Tuning an antibody against translation initiation factor IF-1

The starting design is an antibody Fv, a paired heavy-chain and light-chain variable domain, set against translation initiation factor IF-1 from Verrucomicrobiota. Every structure and binding effect here is computed, not measured in a laboratory.

Target: MSRPGHIEEDGIVCEVRSECVCVVQLANGHKLWAGISRRDAGKQRLAVGDRVRVEISVYDVSRGRIVMPVRRETSDDI

Starting design: VH: EVQLQESGPSLVKPSQTLSLTCSVTGDSITNGTWSWIRKFPGNKLEYMGYIAFNGKTEYHPSLKSRISITRDTSKNQHYLQLSSVTTEDTATYYCANLSRGYWGEGTLVTVSA VL: DIVLTQSPATLSVTPGDSVSLSCRASQSVGSYLHWYQQKSHESPRLLIKYASELLSGIPSRFSGSGSGTDFTLSINSVETEDFGMYFCQQTDAFPPTFGGGTKLEIK

Backbone model:
């Protein structure tokens, strides 16, 4: 359930820019900058291919926040 | 260039439903979040609510019981309905994309018997 | 709702003067504070996002500063086209709210 003024969408990390910032692509093809707090970045690192849920402000849909926990796609999941 | 244009009746009687259309050209409404804002006499601005690109809506708590925001993505339009209007709903109504700073021209709606 | 209080309500100046417009929030909004200009019979025009990010096409004489509860819009050397209403808006908490405005007018 998203906070007021936000939506939540599933996406895949398609680029990692730093410990705290990545590019996420949504199912509809939309790409956005997604961040994780410095504290949460210390708990789990982002990698290309990670399935994530992002919280997106309705006032700036080019940016979002990674909602923890992060779920990683692996070959074991087939 | 992105343009937003409000349309609908300029005069509405008390107790009726105010219905407005926002027509968007130059961008798809599936690429952003689209809001309704009204400006009362005396220059007070009130955010009414939004419809997001995934169809989620959220409304100002004071309006929640009588407001509806919907869309038709094939027409690239979104809509405001405000039921049970009173003279206190007299205002200039704007549709907007706040993230990008796009606003329509605004339309004055007068609620009068 | 977060209340934004703008001061002064009216600011009378001569072109060429430098001015500062204040916006104070009833609780912290971080940097989620934006500035609009609205001239008579026109729609609001977004000038500044996130307290200090000047939008493309807005003259560099406009600048914004502040965070938390106290925010300032500055106009360095006011030009005749700058006269009109200025509103602050917060988007930290739903619903977004607007200040009451500052009217910038010619002395």
């Amino acid at each position: 359930m998203s906070r007021p003024g936000h939506i939540e969408e599933d996406g895949i990390v398609c680029e990692v820019r730093s410990e705290c910032v990545c590019v996420v692509q949504l199912a509809n093809g939309h790409k956005l900058w997604a961040g994780i707090s410095r504290r949460d970045a210390g708990k789990q690192r982002l990698a290309v291919g990670d399935r994530v849920r992002v919280e997106i402000s309705v006032y700036d849909v080019s940016r979002g926040r990674i909602v923890m926990p992060v779920r990683r796609e692996t070959s074991d999941d087939i | 260039e992105v343009q937003l244009q409000e349309s609908g009746p300029s005069l509405v009687k008390p107790s009726q439903t105010l219905s407005l259309t926002c027509s968007v050209t130059g961008d798809s409404i599936t690429n952003g979040t689209w809001s309704w804002i009204r400006k009362f006499p005396g220059n007070k601005l009130e955010y009414m609510g939004y419809i997001a690109f995934n169809g989620k809506t959220e409304y100002h708590p004071s309006l929640k019981s009588r407001i509806s925001i919907t869309r038709d993505t094939s027409k690239n339009q979104h809509y405001l309905q405000l039921s049970s209007v009173t003279t206190e709903d007299t205002a200039t109504y704007y549709c907007a994309n706040l993230s990008r700073g796009y606003w329509g021209e605004g339309t004055l709606v007068t609620v009068s018997a | 709702d977060i209340v934004l209080t703008q001061s002064p309500a009216t600011l009378s100046v001569t072109p060429g003067d430098s001015v500062s417009l204040s916006c104070r929030a009833s609780q912290s909004v971080g940097s989620y504070l934006h500035w609009y200009q609205q001239k008579s019979h026109e729609s609001p025009r977004l000038l500044i996002k996130y307290a200090s990010e000047l939008l493309s096409g807005i003259p560099s004489r406009f600048s914004g500063s502040g965070s938390g509860t106290d925010f300032t819009l500055s106009i360095n050397s006011v030009e005749t086209e700058d006269f009109g209403m200025y509103f602050c808006q917060q988007t930290d908490a739903f619903p977004p709210t607007f200040g009451g405005g500052t009217k910038l007018e010619i002395k």

Residues are numbered sequentially along each chain, not by an antibody scheme. The heavy-chain CDR-H2 loop lies along the target's N-terminal stretch, from Ser2 to Glu9. Nearby, the target's Val58 to Val61 loop meets both chains, with its Tyr59 surrounded by heavy-chain Tyr47, Leu98 and Ser99 and light-chain Thr91 and Pro96. Each round tests swaps on the incumbent, the best design so far.

Round 1. Problem: Light-chain Thr91 rests against the target's Tyr59, and light-chain Phe94 against its Pro4. Do glycine in place of Thr91 and valine in place of Phe94 reduce predicted affinity? Solution: Yes, sharply. No reliable bound structure emerges. Both swaps remove bulk, probably leaving the target's rings less covered, but their effects cannot be separated.

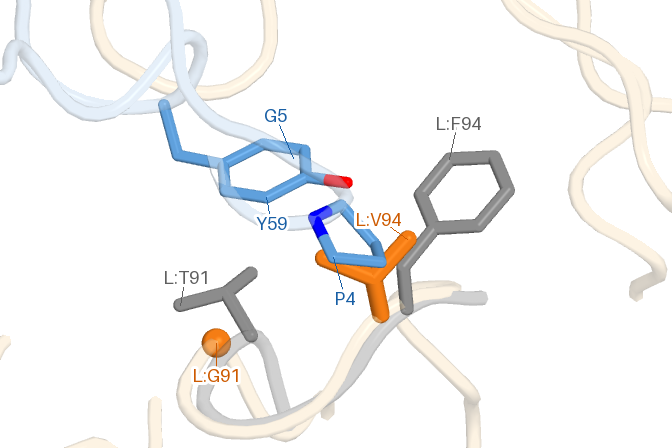
Light-chain Gly91 and Val94, laid onto the earlier design's pose near target Pro4, Gly5 and Tyr59, with old side chains gray, new ones orange and target residues blue. In every panel, a dashed line is a polar contact in that particular model; some don't hold up in repeat predictions, and the text doesn't count them.

Round 2. Problem: Heavy-chain Lys56 hydrogen-bonds to the target's Ser2 and His6 backbone and touches Ile7, while light-chain Tyr50 hydrogen-bonds to and lies against target Asp60. Do tyrosine in place of Lys56 and arginine in place of Tyr50 enhance predicted binding? Solution: No, they greatly reduce it. The model cannot place the binder with confidence. A rigid ring may not reproduce lysine's flexible reach, though either swap could be responsible.

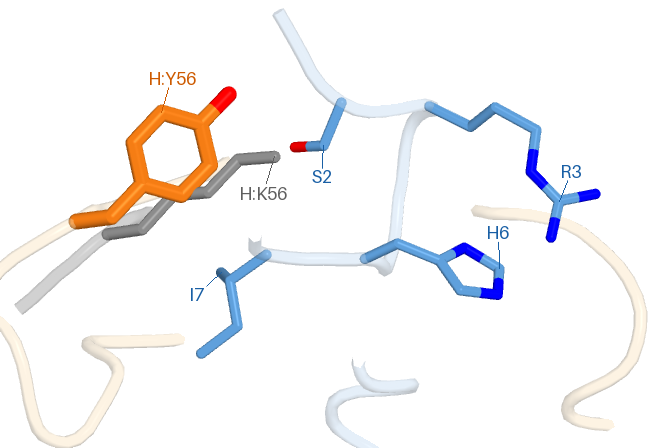
Tyrosine in place of heavy-chain Lys56, with target Ser2, Arg3, His6 and Ile7.

Round 3. Problem: Heavy-chain Phe53 covers the target's Ile7, Glu9, Leu26 and Val61. With threonine in place of Phe53, is the variant predicted to out-bind the incumbent? Solution: No, it falls far short. Its placement is uncertain, and threonine is probably too small and polar for this largely hydrophobic patch.

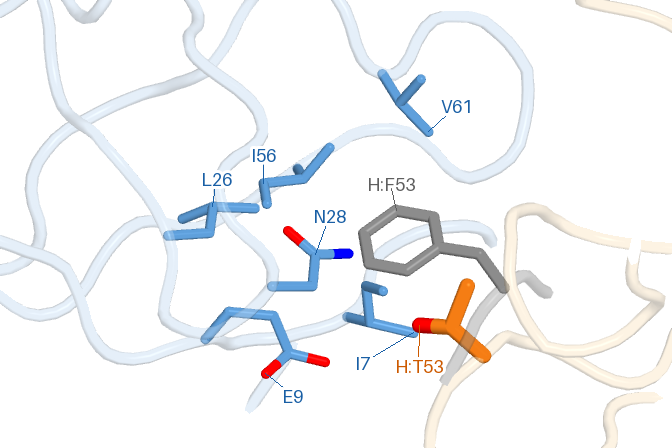
Threonine in place of heavy-chain Phe53, with target Ile7, Glu9, Leu26, Asn28, Ile56 and Val61.

Round 4. Problem: Heavy-chain Ser99 sits against the target's Tyr59, and light-chain Glu53 grazes its Arg63. Do arginine in place of Ser99 and lysine in place of Glu53 disrupt the modelled association? Solution: Yes, severely. No dependable complex forms in the model. Arginine may crowd the target loop, and lysine may repel Arg63.

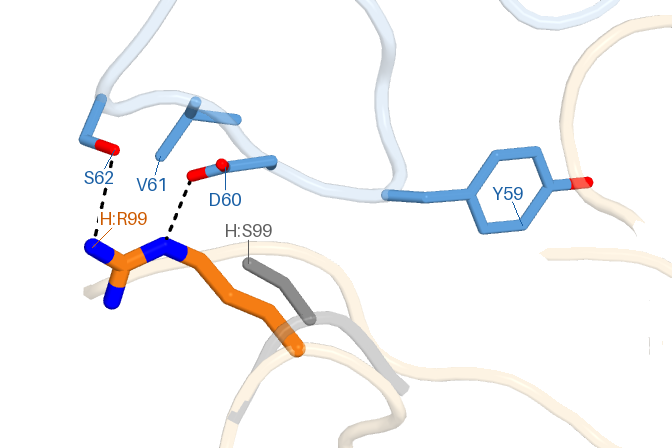
Arginine in place of heavy-chain Ser99, with target Tyr59, Asp60, Val61 and Ser62.

Round 5. Problem: Heavy-chain Asn54 touches the target's Ile7 and hydrogen-bonds to Glu9, while heavy-chain Ser99 meets Tyr59. With aspartate in place of Asn54 and phenylalanine in place of Ser99, is this predicted to be the better binder? Solution: No, it is predicted worse. The binding geometry is unresolved. Charge repulsion from Glu9 and crowding at position 99 are both plausible causes.

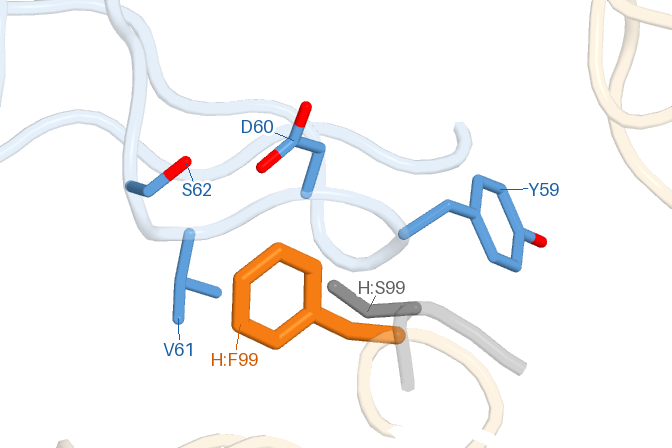
Phenylalanine in place of heavy-chain Ser99, with target Tyr59, Asp60, Val61 and Ser62.

Round 6. Problem: Heavy-chain Glu58 touches the target's Pro4 and hydrogen-bonds to the Gly5 backbone, while light-chain Tyr50 holds target Asp60. Do threonine in place of Glu58 and arginine in place of that Tyr50 reduce predicted affinity? Solution: Yes, they reduce it. Thr58 keeps Pro4 but loses the Gly5 bond, which heavy-chain Tyr50 picks up. Light-chain Arg50 finds no stable partner. The replacement bond apparently does not offset the losses.

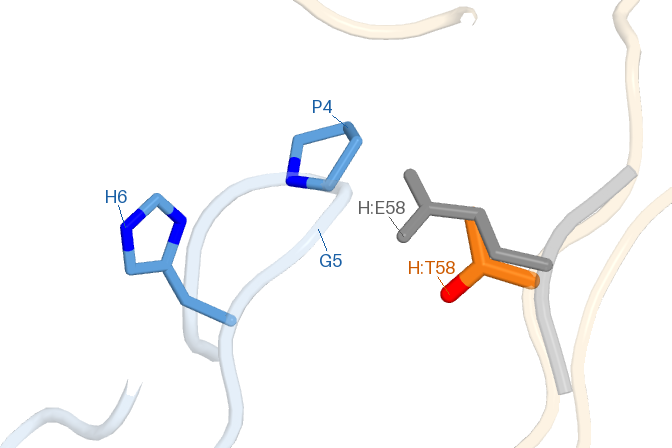
Threonine in place of heavy-chain Glu58, with target Pro4, Gly5 and His6.

Round 7. Problem: Light-chain Tyr50 hydrogen-bonds to the target's Asp60. Does arginine in place of Tyr50, on its own, enhance predicted binding? Solution: No, it is essentially unaltered, and the incumbent stays. Arg50 gives up Asp60 and sits near the target's like-charged Arg63, and the contacts do not explain why this costs so little. The tie suggests that the heavy-chain swaps drove the losses in rounds 2 and 6.

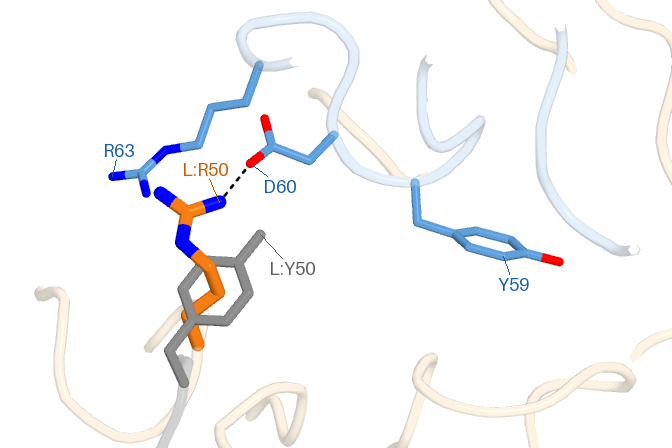
Arginine in place of light-chain Tyr50, with target Tyr59, Asp60 and Arg63.

Round 8. Problem: Heavy-chain Lys56 engages the target's Ser2, His6 and Ile7, and light-chain Tyr50 its Asp60. Can leucine in place of Lys56, with arginine in place of Tyr50, out-bind the incumbent in the model? Solution: No, it falls well short. No trustworthy pose appears. Since Arg50 alone is neutral, the likely cause is losing lysine's charged, hydrogen-bonding tip, which neither leucine nor tyrosine supplies.

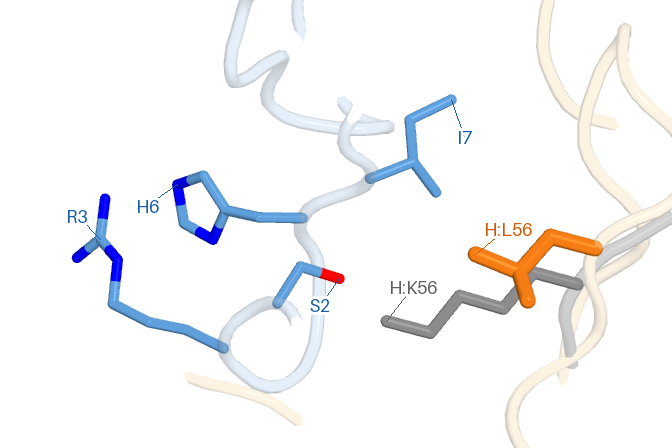
Leucine in place of heavy-chain Lys56, with target Ser2, Arg3, His6 and Ile7.

Round 9. Problem: Heavy-chain Ser99 contacts the target's Tyr59, and light-chain Phe94 its Pro4. Do arginine in place of Ser99 and proline in place of Phe94 disrupt predicted association? Solution: Yes, badly. The model settles on no clear arrangement. Arg99 is again a suspect, but proline also removes an aromatic contact and constrains its loop.

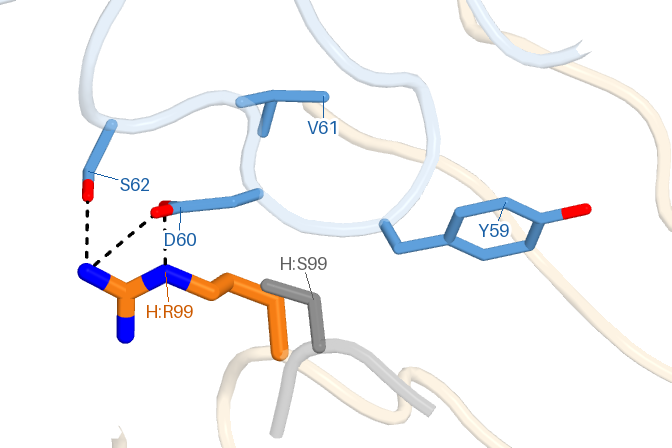
Arginine in place of heavy-chain Ser99, beside the target loop of Tyr59, Asp60, Val61 and Ser62.

Round 10. Problem: Heavy-chain Phe53 spans the target's Ile7 and Leu26 patch, and light-chain Tyr50 meets Asp60. With histidine in place of Phe53 and tryptophan in place of Tyr50, is this predicted to be the better binder? Solution: No, it is predicted far worse. The docking is unreliable. Histidine keeps a ring but may be too polar for the patch, and tryptophan's share is unknown.

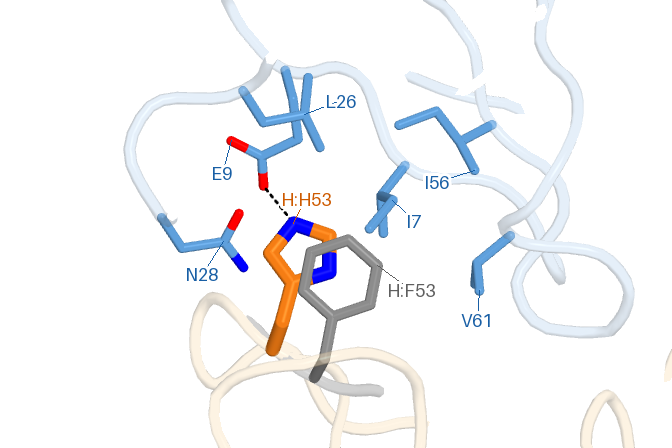
Histidine in place of heavy-chain Phe53, with target Ile7, Glu9, Leu26, Asn28, Ile56 and Val61.

Round 11. Problem: Light-chain Pro96 lies against the target's Tyr59. Does alanine in place of Pro96 reduce predicted affinity? Solution: No, it raises it greatly, and this variant becomes the incumbent. Ala96 keeps the contact and adds a hydrogen bond from its backbone to Tyr59. Proline has no backbone NH to donate, so freeing that group likely explains the gain. Heavy-chain Ser99 now meets target Asp60 and Val61.

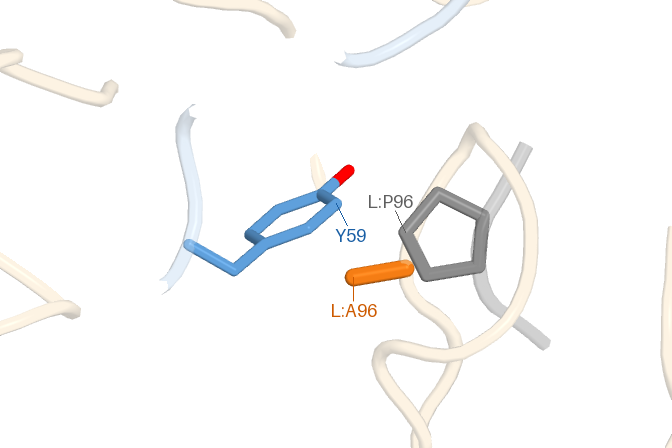
Alanine in place of light-chain Pro96, with target Tyr59.

Round 12. Problem: Heavy-chain Ser99 touches the target's Asp60 and hydrogen-bonds to the Val61 backbone. Does asparagine in place of Ser99 enhance predicted binding? Solution: No, it reduces it sharply. Asn99 still touches Asp60 but loses the Val61 bond, which seems to need a short hydroxyl side chain.

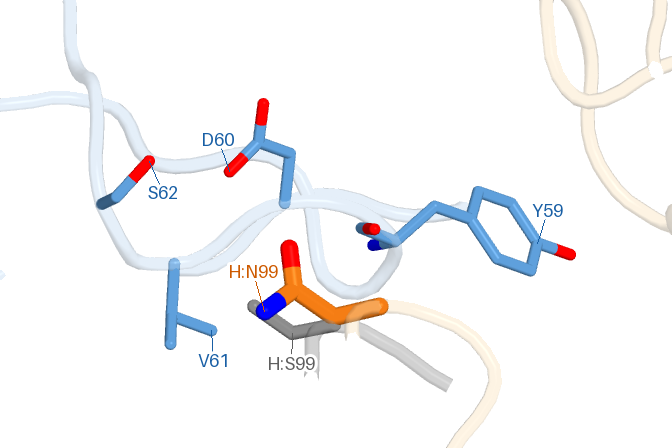
Asparagine in place of heavy-chain Ser99, with target Tyr59, Asp60, Val61 and Ser62.

Round 13. Problem: Heavy-chain Phe53 covers the target's Ile7, Glu9, Leu26 and Val61, and heavy-chain Ser99 holds Asp60 and Val61. Can glutamate in place of Phe53, with threonine in place of Ser99, out-bind the incumbent in the model? Solution: No, it trails by a wide margin. Thr99 hydrogen-bonds to the target backbone from Tyr59 to Val61, and light-chain Glu53 gains a salt bridge to Arg63. However, heavy-chain Glu53 faces the like-charged Glu9, and heavy-chain Asn54 no longer rests against that residue. Repulsion and lost hydrophobic cover probably outweigh the new bonds.

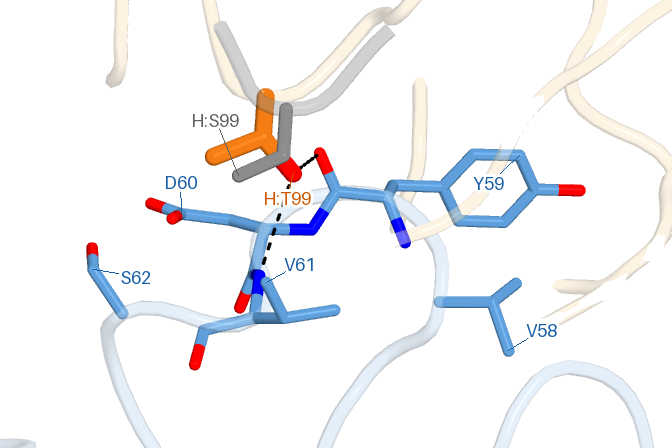
Threonine in place of heavy-chain Ser99, with target Val58, Tyr59, Asp60, Val61 and Ser62.

Round 14. Problem: Heavy-chain Glu58 meets the target's Pro4 and Gly5 backbone. Does glutamine in place of Glu58 disrupt predicted association? Solution: Yes, it weakens it. Gln58 keeps both interactions, so the contacts do not explain the drop. The negative charge, which threonine also lacked, may matter.

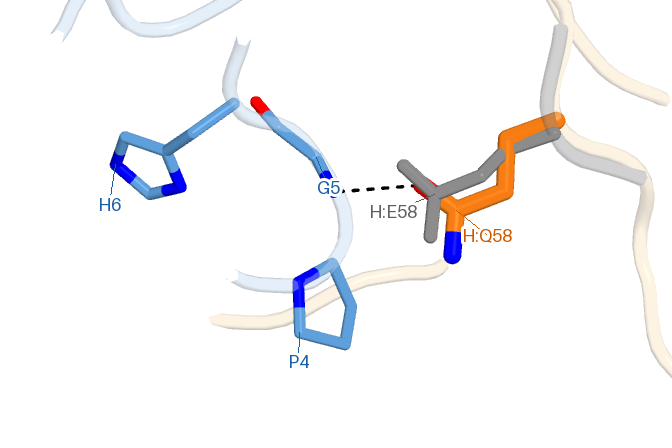
Glutamine in place of heavy-chain Glu58, with target Pro4, Gly5 and His6.

Round 15. Problem: Heavy-chain Phe53 lies across the target's Ile7, Glu9, Leu26 and Val61. With valine in place of Phe53, is this predicted to be the better binder? Solution: No, it is predicted much worse. Val53 only brushes Ile7, Glu9 and Asn28, and heavy-chain Asn54 stops leaning on Glu9. The site appears to need size as well as hydrophobicity.

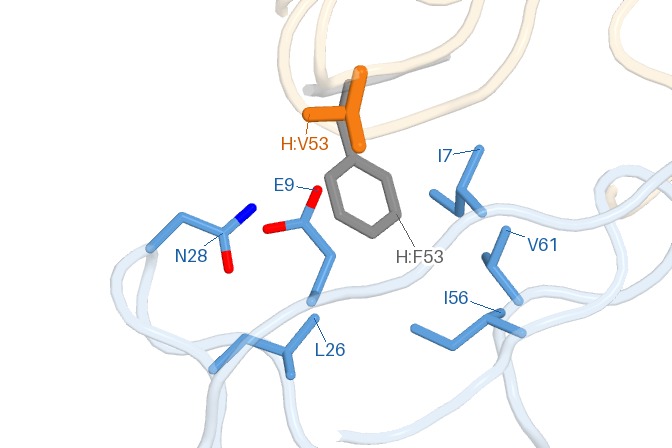
Valine in place of heavy-chain Phe53, with target Ile7, Glu9, Leu26, Asn28, Ile56 and Val61.

Round 16. Problem: Heavy-chain Ser99 engages the target's Asp60 and Val61, and light-chain Phe94 covers its Pro4 and Gly5. Do arginine in place of Ser99 and leucine in place of Phe94 reduce predicted affinity? Solution: Yes, steeply. No convincing complex emerges. Every Arg99 variant has fared poorly, consistent with crowding, though arginine has never been tested alone.

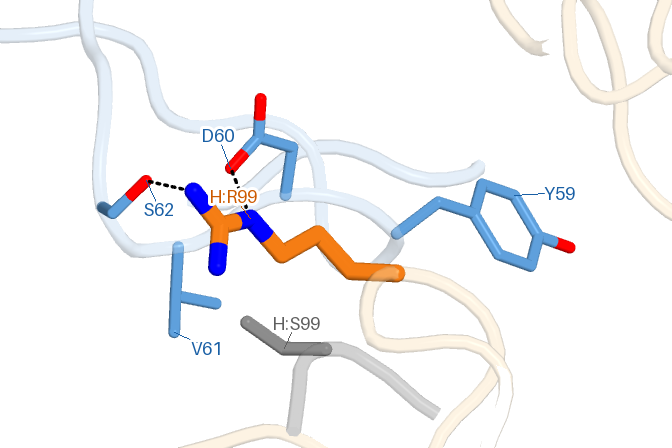
Arginine in place of heavy-chain Ser99, shown with target Tyr59, Asp60, Val61 and Ser62.

Round 17. Problem: Heavy-chain Asn31 skims the target's His30, and heavy-chain Thr33 touches its Val58. Do glutamine in place of Asn31 and valine in place of Thr33 enhance predicted binding? Solution: Yes, they enhance it, giving a new incumbent. Gln31 hydrogen-bonds to the target's Asn28 backbone, and Val33 keeps Val58, although heavy-chain Phe53 loses Val61 and Asn54 loses Ile7. Glutamine's longer reach and valine's nonpolar surface could each help, but neither is isolated.

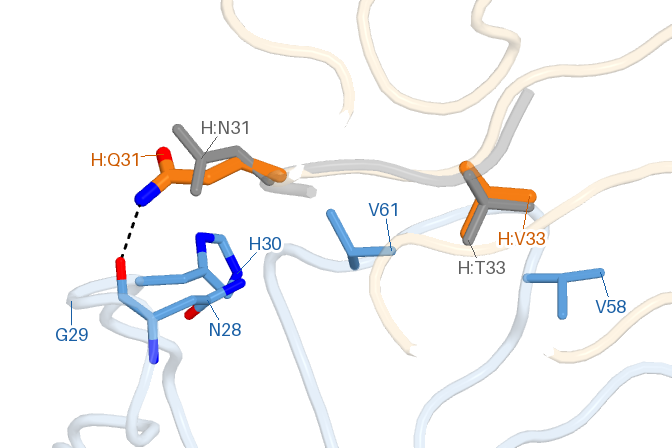
Glutamine and valine in place of heavy-chain Asn31 and Thr33, with target Asn28, Gly29, His30, Val58 and Val61.

The best design overall carries light-chain Ala96 with heavy-chain Gln31 and Val33. Its interface is confidently modelled, and it is predicted to bind far better than the start.

Final design: VH: EVQLQESGPSLVKPSQTLSLTCSVTGDSITQGVWSWIRKFPGNKLEYMGYIAFNGKTEYHPSLKSRISITRDTSKNQHYLQLSSVTTEDTATYYCANLSRGYWGEGTLVTVSA VL: DIVLTQSPATLSVTPGDSVSLSCRASQSVGSYLHWYQQKSHESPRLLIKYASELLSGIPSRFSGSGSGTDFTLSINSVETEDFGMYFCQQTDAFPATFGGGTKLEIK

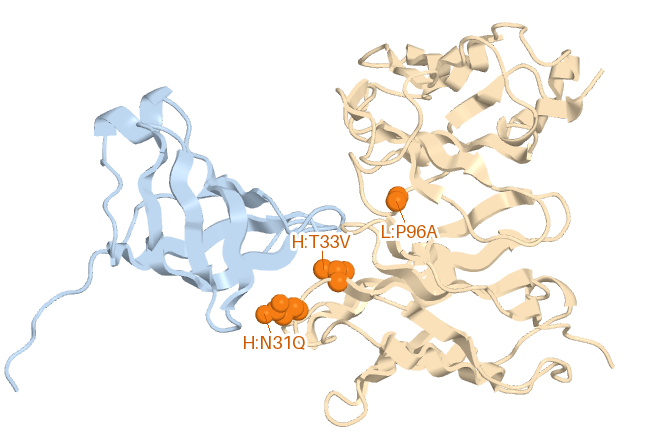
The final complex, with the target pale blue, the binder pale orange and side chains that differ from the start as orange spheres.

So what does this target want? Around its Tyr59, the predictions favor close enclosure and a free backbone NH at light-chain 96, as alanine provides. Beside its Asp60 and Val61, they favor a small hydroxyl at heavy-chain 99, with serine the supported choice. Over its Ile7 and Leu26, they favor a large nonpolar ring at heavy-chain 53. Along its N-terminus, they favor heavy-chain Lys56 and Glu58, and at its Asn28 and Val58, heavy-chain Gln31 and Val33 as a pair. Light-chain Thr91 and Phe94 look worth keeping, on evidence from combined swaps only, while light-chain 50 tolerates arginine.

The predictions argue against shrinking heavy-chain Phe53 or making it polar, putting acids beside the target's Glu9, adding bulk at heavy-chain 99, and removing the charges at heavy-chain 56 and 58.